# Minibinder on a Bacillaceae N-acetyltransferase domain: helix 1, strand 1 and the acidic rim

A single tryptophan stands in this binding site, beside an isoleucine and within reach of several glutamates. That mix of greasy surface and negative charge recurs across the site. The target is an N-acetyltransferase domain-containing protein from Bacillaceae, possibly one domain of a longer chain. Enzymes of this family typically move an acetyl group from acetyl-CoA to a substrate.

Target sequence: MDETFTPYAIYHEDNVIGVAAVEYIPENDSEDKHWIPRFMIGREYQGKGYGLKAMEALIGMIAKHEDCERIRLSVVPENKGAIAFYEKVGFHMTEETIEGELVMEYLLRS

Starting minibinder, 73 residues: MKKLTQKQRIKLNRALNKLFIEAFEELKKQPKKYPSPSFIPIKSYGELIKFIREKIANGELNLDKFDPDKYIR

Backbone model:
Amino acid sequence: MDETFTPYAIYHEDNVIGVAAVEYIPENDSEDKHWIPRFMIGREYQGKGYGLKAMEALIGMIAKHEDCERIRLSVVPENKGAIAFYEKVGFHMTEETIEGELVMEYLLRS
Amino acid sequence: MKKLTQKQRIKLNRALNKLFIEAFEELKKQPKKYPSPSFIPIKSYGELIKFIREKIANGELNLDKFDPDKYIR
């Protein structure tokens, strides 16, 4: 099984509204197989609910993997806006810090 | 096949920030209609990032000296 790193354009109707990336690391332990290393929404689309809808859809796409127990991401501690956004989506802080970034996770519901 | 550690992955992803911004700016020049929201793979950037990760993993490229501007046109 090969790991993958896939960058995605995020489209809403006629517009690209952002970029995301999804990382799958099948050799990792079950809690660490699925990551979102990038999620960015263009400034003109921020604060309008597009980010929330896009992240919910992205989580839904990743959750189709049969081995997905949780999805992880990391964030620099200074990025309070992103942390608040990820918490609103349903990510929770773990106790892990890697390379100066806080690890957050979203637990999947079976 | 050699693998990056999670520390290397996070460090590289941070170093790739300019590449992700450039990809977004390029995509804004090429609007397309899709059901919303849609996630469309960015194949060229995916292949480039895969190449970069493989070179770092096998020691051919030094992550501590990585320069994203060498890959942006």

Every structure and every ranking on this page is computed by a model, and none has been checked at the bench.

In the starting model, the binder's helix 1 crosses the target's sheet. Its Gln6 covers the target's Trp35 and Ile98, its Arg9 pairs with the target's Glu3 and Glu23, and its Phe20 and Phe24 lie on greasy strand residues. Further along, the binder's short strand 1 pairs backbone to backbone with the target strand running from Pro7 to Tyr11, and its Phe39 reaches Tyr8, Ile10, Ala54, Ala57, Leu58 and Met61. Helix 2 adds Ile49 and Arg53 near the target's Phe5.

Each mutant below is compared with the parent, meaning the best design so far.

## The N-terminal loop and the paired strands

The first mutant carries three swaps: K3E in the N-terminal loop, and K33Y and Y34D in the loop before strand 1. It underperforms the parent in silico by a wide margin. The binder's Lys3 sits loosely near the target's Glu3 and Glu27; Glu3 in its place puts like charge beside Glu27. Tyr33 still touches the target's Asp14, as Lys33 does, but Asp34 gives up Tyr34's packing on Tyr11 and ends up near Glu13. Arg9 also loses its salt bridge with the target's Glu3. A likely reason is repulsion, since two of the swaps add acids to an acidic surface, though the three are not tested apart. The parent is unchanged.

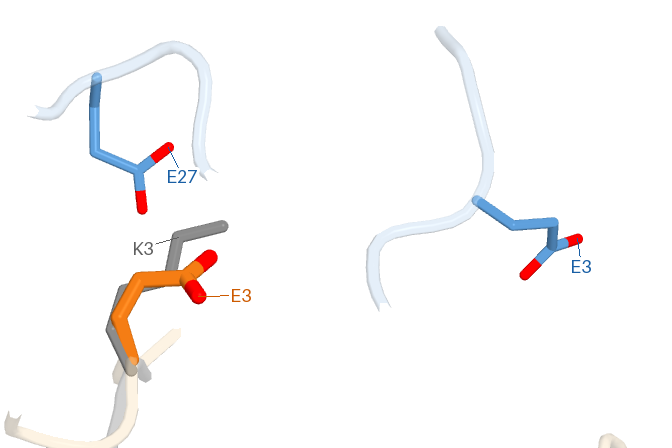
Close-up of K3E with the target's Glu3 and Glu27; the old side chain is gray, the new one orange and the target's residues blue. Only one of the repeated predictions is pictured each time, with dashes for its possible hydrogen bonds; a bond that most other predictions lack is treated as absent in the text.

Next come K3R, in the same N-terminal loop, and I40V, in the middle of strand 1. In silico, this mutant outperforms the parent. Arg3 forms a salt bridge with the target's Glu3, packs against Glu27 and hydrogen-bonds to Asn28, where Lys3 has only loose proximity. Val40 keeps what Ile40 has: the backbone pairing with Ala9 and the packing on Tyr11. The new contacts are mostly at position 3, which suggests that charge pairing helps, but the pair of swaps cannot be divided. Both are carried forward, so the parent now has Arg3 and Val40.

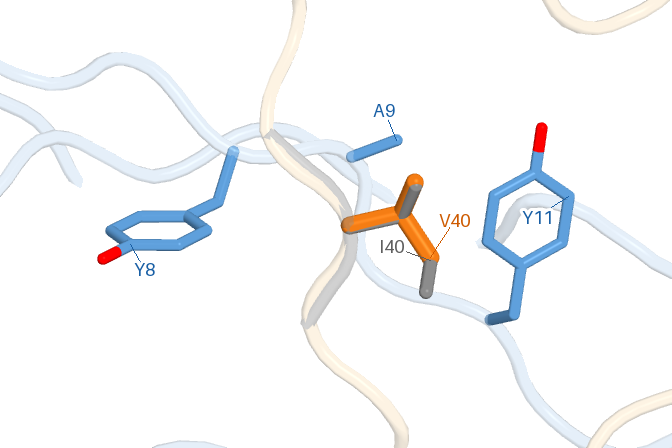
Close-up of I40V with the target's Tyr8, Ala9 and Tyr11.

The following mutant combines I10N and F20E on helix 1 with I42V, just after strand 1. It underperforms in silico, and the gap is large. In the parent, Ile10 packs on Ile98, Glu99 and Glu101, Phe20 covers Phe5, Val19, Ala21 and Arg38, and Ile42 pairs its backbone with Pro7 while resting on Pro7, Tyr8, Ala9 and Val19. The model cannot place this mutant reliably, so its new contacts are unknown. Putting a polar and a charged side chain where two greasy ones were buried probably costs more than the mild trim from isoleucine to valine. The parent stays as it was.

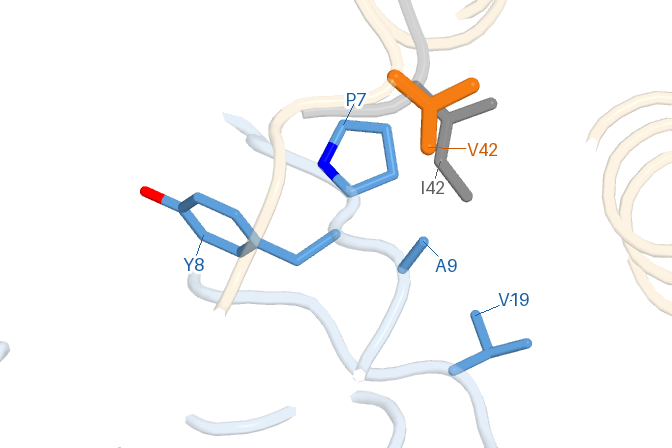
Close-up of I42V with the target's Pro7, Tyr8, Ala9 and Val19.

## The start of helix 1 and the loop before strand 1

Q6R, near the start of helix 1, is paired with S38L, in the loop leading into strand 1. The mutant underperforms the parent in silico. On paper its contacts look richer: Arg6 keeps Gln6's place on the target's Trp35 and Ile98 and adds salt bridges with Glu23 and Asp32, while Leu38 preserves the backbone pairing with Tyr11. Nearby, Lys7 moves from Ile98 to Glu99, and Arg9 loses its packing on Ile25. These contacts do not explain the drop. Neither swap is kept.

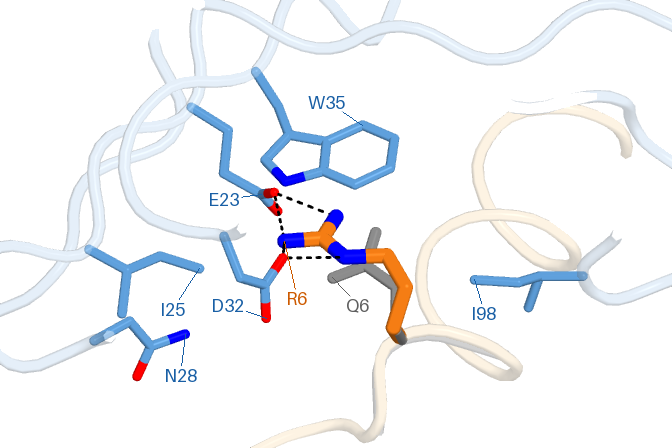
Close-up of Q6R with the target's Glu23, Ile25, Asn28, Asp32, Trp35 and Ile98.

S38L returns in the next mutant, now with N13M on helix 1 and Y34K in the loop. This one outperforms the parent in silico. Asn13 packs only on the target's Pro37; Met13 reaches Phe5, Pro37 and Arg38, and its backbone still hydrogen-bonds to Arg38. Lys34 trades Tyr34's packing on Tyr11 and its backbone bond with Glu13 for a salt bridge with Asp14. Leu38 again holds the backbone pairing with Tyr11. A longer greasy side chain at 13 and a positive charge near Asp14 both plausibly help, but their shares are unknown. All three swaps join the parent, alongside Arg3 and Val40.

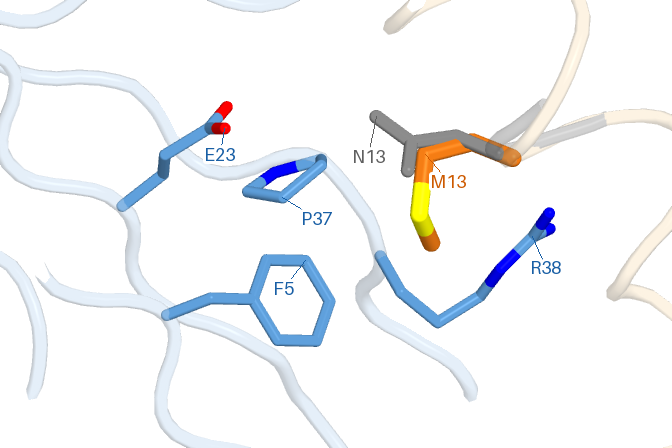
Close-up of N13M with the target's Phe5, Glu23, Pro37 and Arg38.

## The Phe39 contact on strand 1

Two swaps in the next mutant restore earlier residues, R3K and K34Y; the third, F39I, is new and sits at the start of strand 1. The mutant falls far behind, underperforming the parent in silico. Lys3 keeps the salt bridge with the target's Glu27. Tyr34 goes back to Tyr11 and leaves Asp14 unpaired. Ile39 still packs on Tyr8, Ala57 and Leu58 but no longer on Ile10. The smaller, non-aromatic side chain probably fills this greasy contact less well, although the two reversals may contribute. The parent keeps Arg3, Lys34 and Phe39.

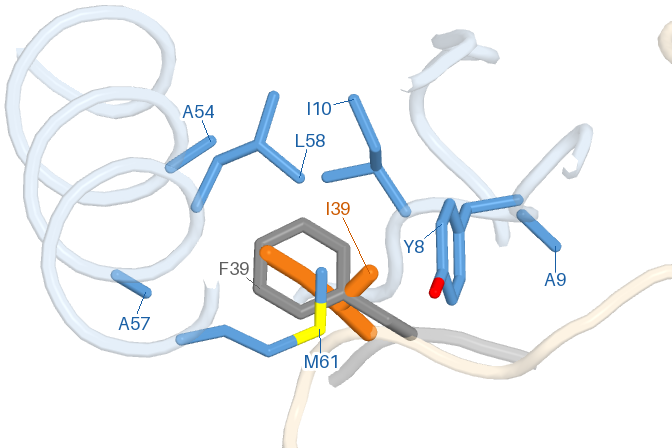
Close-up of F39I with the target's Tyr8, Ala9, Ile10, Ala54, Ala57, Leu58 and Met61.

Position 39 changes again in a mutant with K32Y and F39S. It, too, underperforms by a wide margin in silico. The whole binder shifts in the model. Tyr32 now packs on the target's Tyr11 instead of holding Asp14 and Asn15, and Ser39 lies only loosely near Thr4, Phe5 and Thr6, far from Phe39's old partners. Helix 1 loses Leu27's contact with Ala9 and Lys28's with Val16. Serine is small and polar, so it likely cannot replace the phenylalanine's greasy packing; K32Y could add to the loss. Neither swap is adopted.

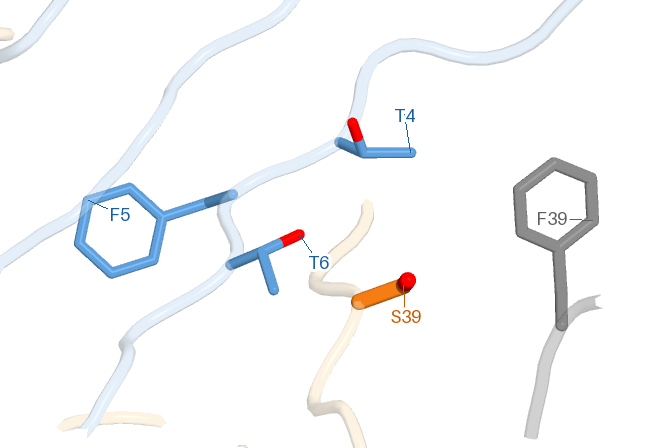
Close-up of F39S with the target's Thr4, Phe5 and Thr6, the old binder laid onto the new pose.

Q6R reappears with a different companion, K32P in the loop. The mutant performs level with the parent in silico. Arg6 adds a salt bridge with the target's Glu23 while staying on Trp35 and Ile98. Pro32 still touches Asp14 but loses Lys32's hydrogen bond to Asn15, and Phe24 no longer packs on Met40. One polar contact gained and another lost may roughly cancel. With no gain, the parent is retained.

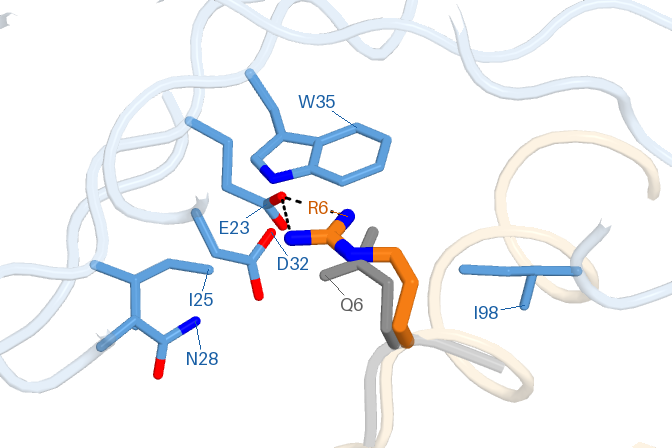
Close-up of Q6R, tried alongside K32P, with the target's Glu23, Ile25, Asn28, Asp32, Trp35 and Ile98.

The next pair is K11V on helix 1 and F39Y on strand 1. In silico this mutant underperforms the parent heavily. Val11 still packs on the target's Glu99, though without lysine's positive charge. Tyr39 has no lasting contact with the target, whereas Phe39 packs on Tyr8, Ile10, Ala57 and Leu58. Tyrosine is aromatic too, so its added polar hydroxyl is a plausible culprit in such greasy surroundings, with K11V a possible contributor. Lys11 and Phe39 remain in the parent.

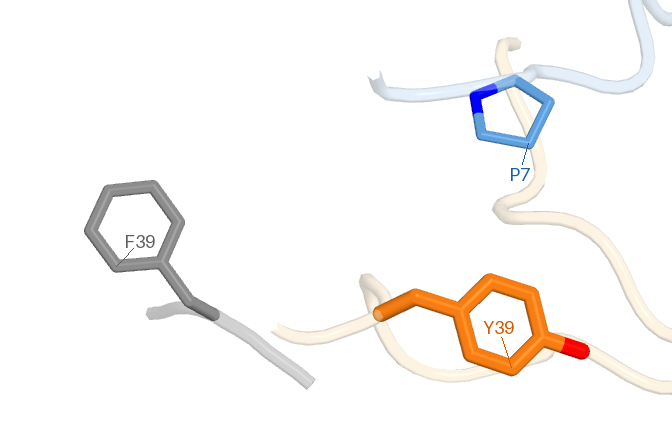
Close-up of F39Y with the target's Pro7, the old binder laid onto the new pose.

## The acidic rim along helices 1 and 2

R9G on helix 1 is joined by G46N on helix 2. The result underperforms the parent in silico, again by a wide margin. Arg9 bridges the target's Glu3 and Glu23 and packs on Ile25; Gly9, with no side chain, holds none of these. Asn46 does gain packing on Pro7. The lost positive charge between two glutamates is the likeliest cost, though G46N is not tested alone. The parent keeps Arg9 and Gly46.

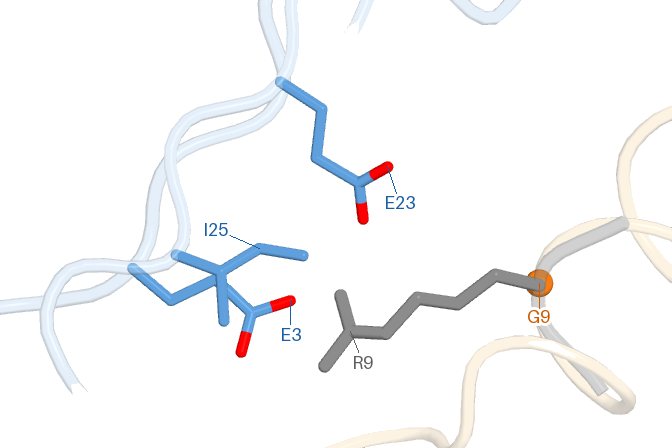
Close-up of R9G with the target's Glu3, Glu23 and Ile25.

Three swaps come next: Q6R and M13F on helix 1, and R53M on helix 2. This mutant matches the parent in silico. Arg6 bridges the target's Glu23 and Asp32. Phe13 keeps Met13's packing on Phe5 and Pro37 and the backbone bond to Arg38. Met53, however, loses Arg53's salt bridges with Glu3 and Glu23 and its packing on Phe5. Positive charge gained at 6 may offset that lost at 53. The parent does not change.

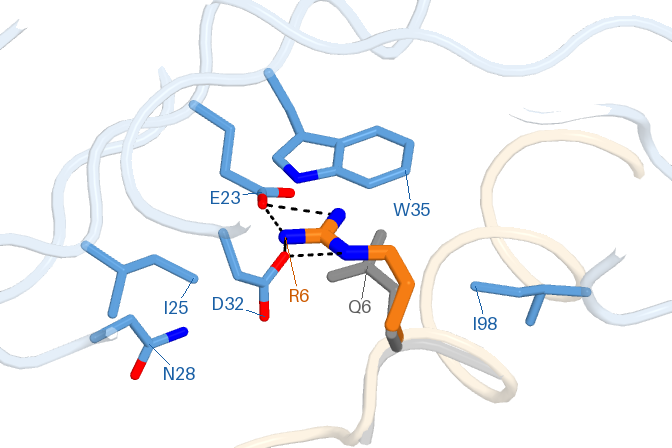
Close-up of Q6R, tried alongside M13F and R53M, with the target's Glu23, Ile25, Asn28, Asp32, Trp35 and Ile98.

Another trio follows: Q6L and K28E on helix 1, with R53Y on helix 2. It underperforms the parent in silico. Leu6 covers the target's Trp35 and Ile98 just as Gln6 does. Glu28 stays on Val16 but swaps a salt bridge with Glu44 for like charge beside it. Tyr53 hydrogen-bonds to Glu3 and loses the rest of Arg53's contacts. Reduced positive charge facing an acidic surface is a reasonable explanation for the group as a whole. None of the three is kept.

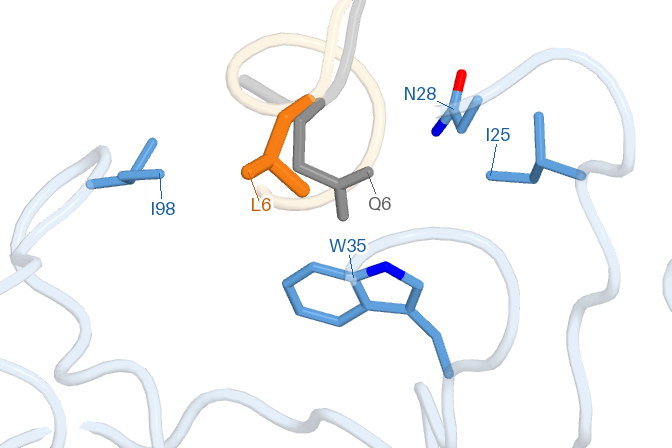
Close-up of Q6L with the target's Ile25, Asn28, Trp35 and Ile98.

K7R on helix 1, P37K in the loop and I49T on helix 2 make up the next mutant, which underperforms in silico. Arg7 leaves the target's Ile98 to form a salt bridge with Glu99. Lys37 stays as loosely placed near Tyr11 as Pro37 was, and Thr49 still packs on Phe5. The contacts do not settle the matter; threonine's smaller, more polar side chain against Phe5 is one possible cost. The parent holds.

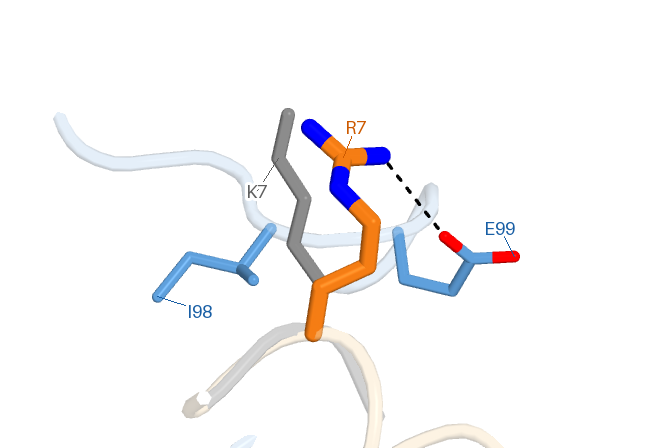
Close-up of K7R with the target's Ile98 and Glu99.

Arg9 is replaced once more, by R9Y, together with I21K further along helix 1. The mutant lands far below the parent, underperforming in silico. Tyr9 hydrogen-bonds to the target's Glu23 and packs on it, but the salt bridges and the contact with Ile25 are gone. Lys21 stays loosely near Met40, as Ile21 was. Gln6 also loses Trp35. A neutral tyrosine cannot balance the two glutamates' charge, which probably matters here, while I21K's share is unclear. Arg9 and Ile21 stay.

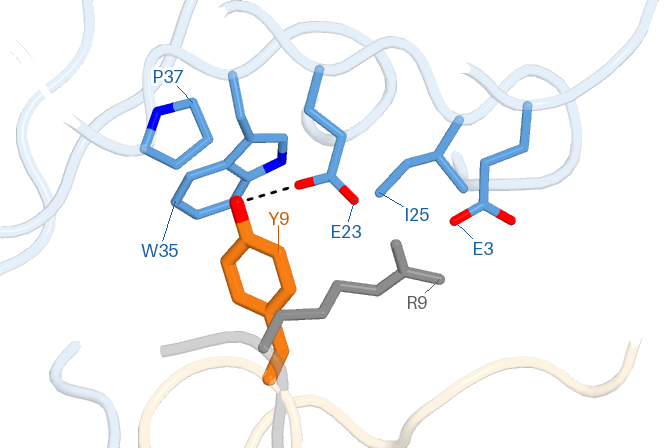
Close-up of R9Y with the target's Glu3, Glu23, Ile25, Trp35 and Pro37.

## The greasy face of helix 1 and the Asp14 corner

Two tryptophans enter helix 1 through Q6W and F20W. In silico, the mutant underperforms the parent by a large margin. Yet both residues keep every old partner and add one: Trp6 gains the target's Ile25, and Trp20 gains Ala20. The contact list does not account for the drop. Tryptophan's bulk may strain a tightly packed interface, but that is only a guess. Gln6 and Phe20 are retained.

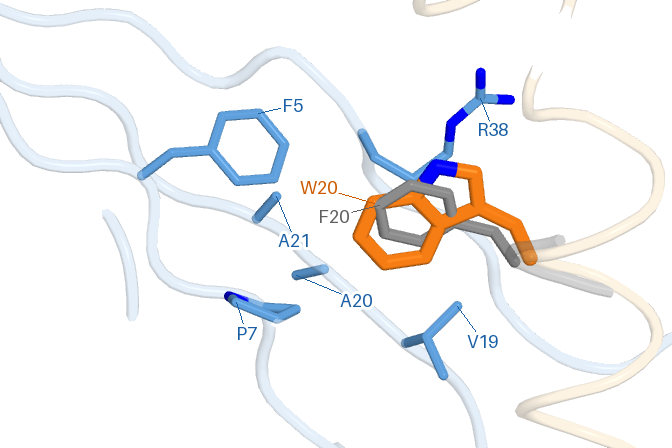
Close-up of F20W with the target's Phe5, Pro7, Val19, Ala20, Ala21 and Arg38.

The last mutant combines L27N on helix 1 with K34D and S36R in the loop. It underperforms the parent in silico. Asn27 keeps the target's Val16 but loses Ala9. Asp34 has no steady partner, whereas Lys34 bridges Asp14; Arg36 takes over that salt bridge and still packs on Tyr11. Since a positive charge still meets Asp14, the polar asparagine in a greasy spot may be part of the cost. The parent stands.

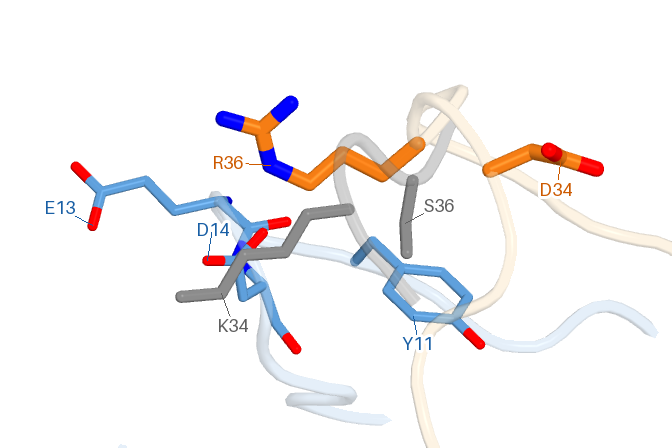
Close-up of S36R and K34D with the target's Tyr11, Glu13 and Asp14.

The overall best is therefore the parent carrying K3R, N13M, Y34K, S38L and I40V, which outperforms the starting design in silico.

Final sequence: MKRLTQKQRIKLMRALNKLFIEAFEELKKQPKKKPSPLFVPIKSYGELIKFIREKIANGELNLDKFDPDKYIR

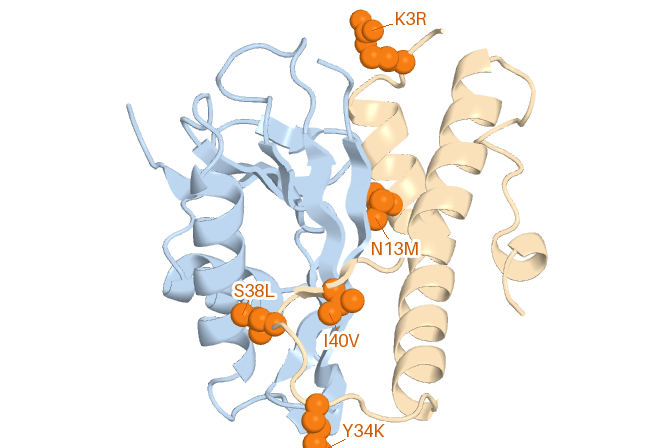
The whole final complex, target pale blue and binder pale orange, with the side chains that differ from the start as orange spheres.

## What this target wants from a binder

The predictions favor a greasy core framed by positive charge. Phe39 looks central: isoleucine, serine and tyrosine there all appear in mutants that fall far behind, though never alone. Phe20 follows the same pattern with glutamate and tryptophan, so the models favor a greasy side chain of phenylalanine's size. Ile10 and Leu27 also sit on greasy surface, and a polar residue at either appears only in losing combinations.

Around that core, arginine at 9 is favored to meet the target's Glu3 and Glu23; glycine and tyrosine both coincide with large drops. Arginine at 3 and lysine at 34 suit nearby acids and arrive in improving mutants, while acids at 3, 28 or 34 occur only in losing ones. Arg53 fits the same logic but seems less strict, since methionine there accompanies a level result.

Position 13 favors a greasy side chain, with methionine in the best design and phenylalanine in a level mutant. Strand 1 favors keeping its backbone pairing with the target, which valine at 40 and leucine at 38 both allow. At position 6, glutamine remains the safest choice: arginine gives level or worse results despite added salt bridges, so extra contacts alone are no guarantee of a better prediction.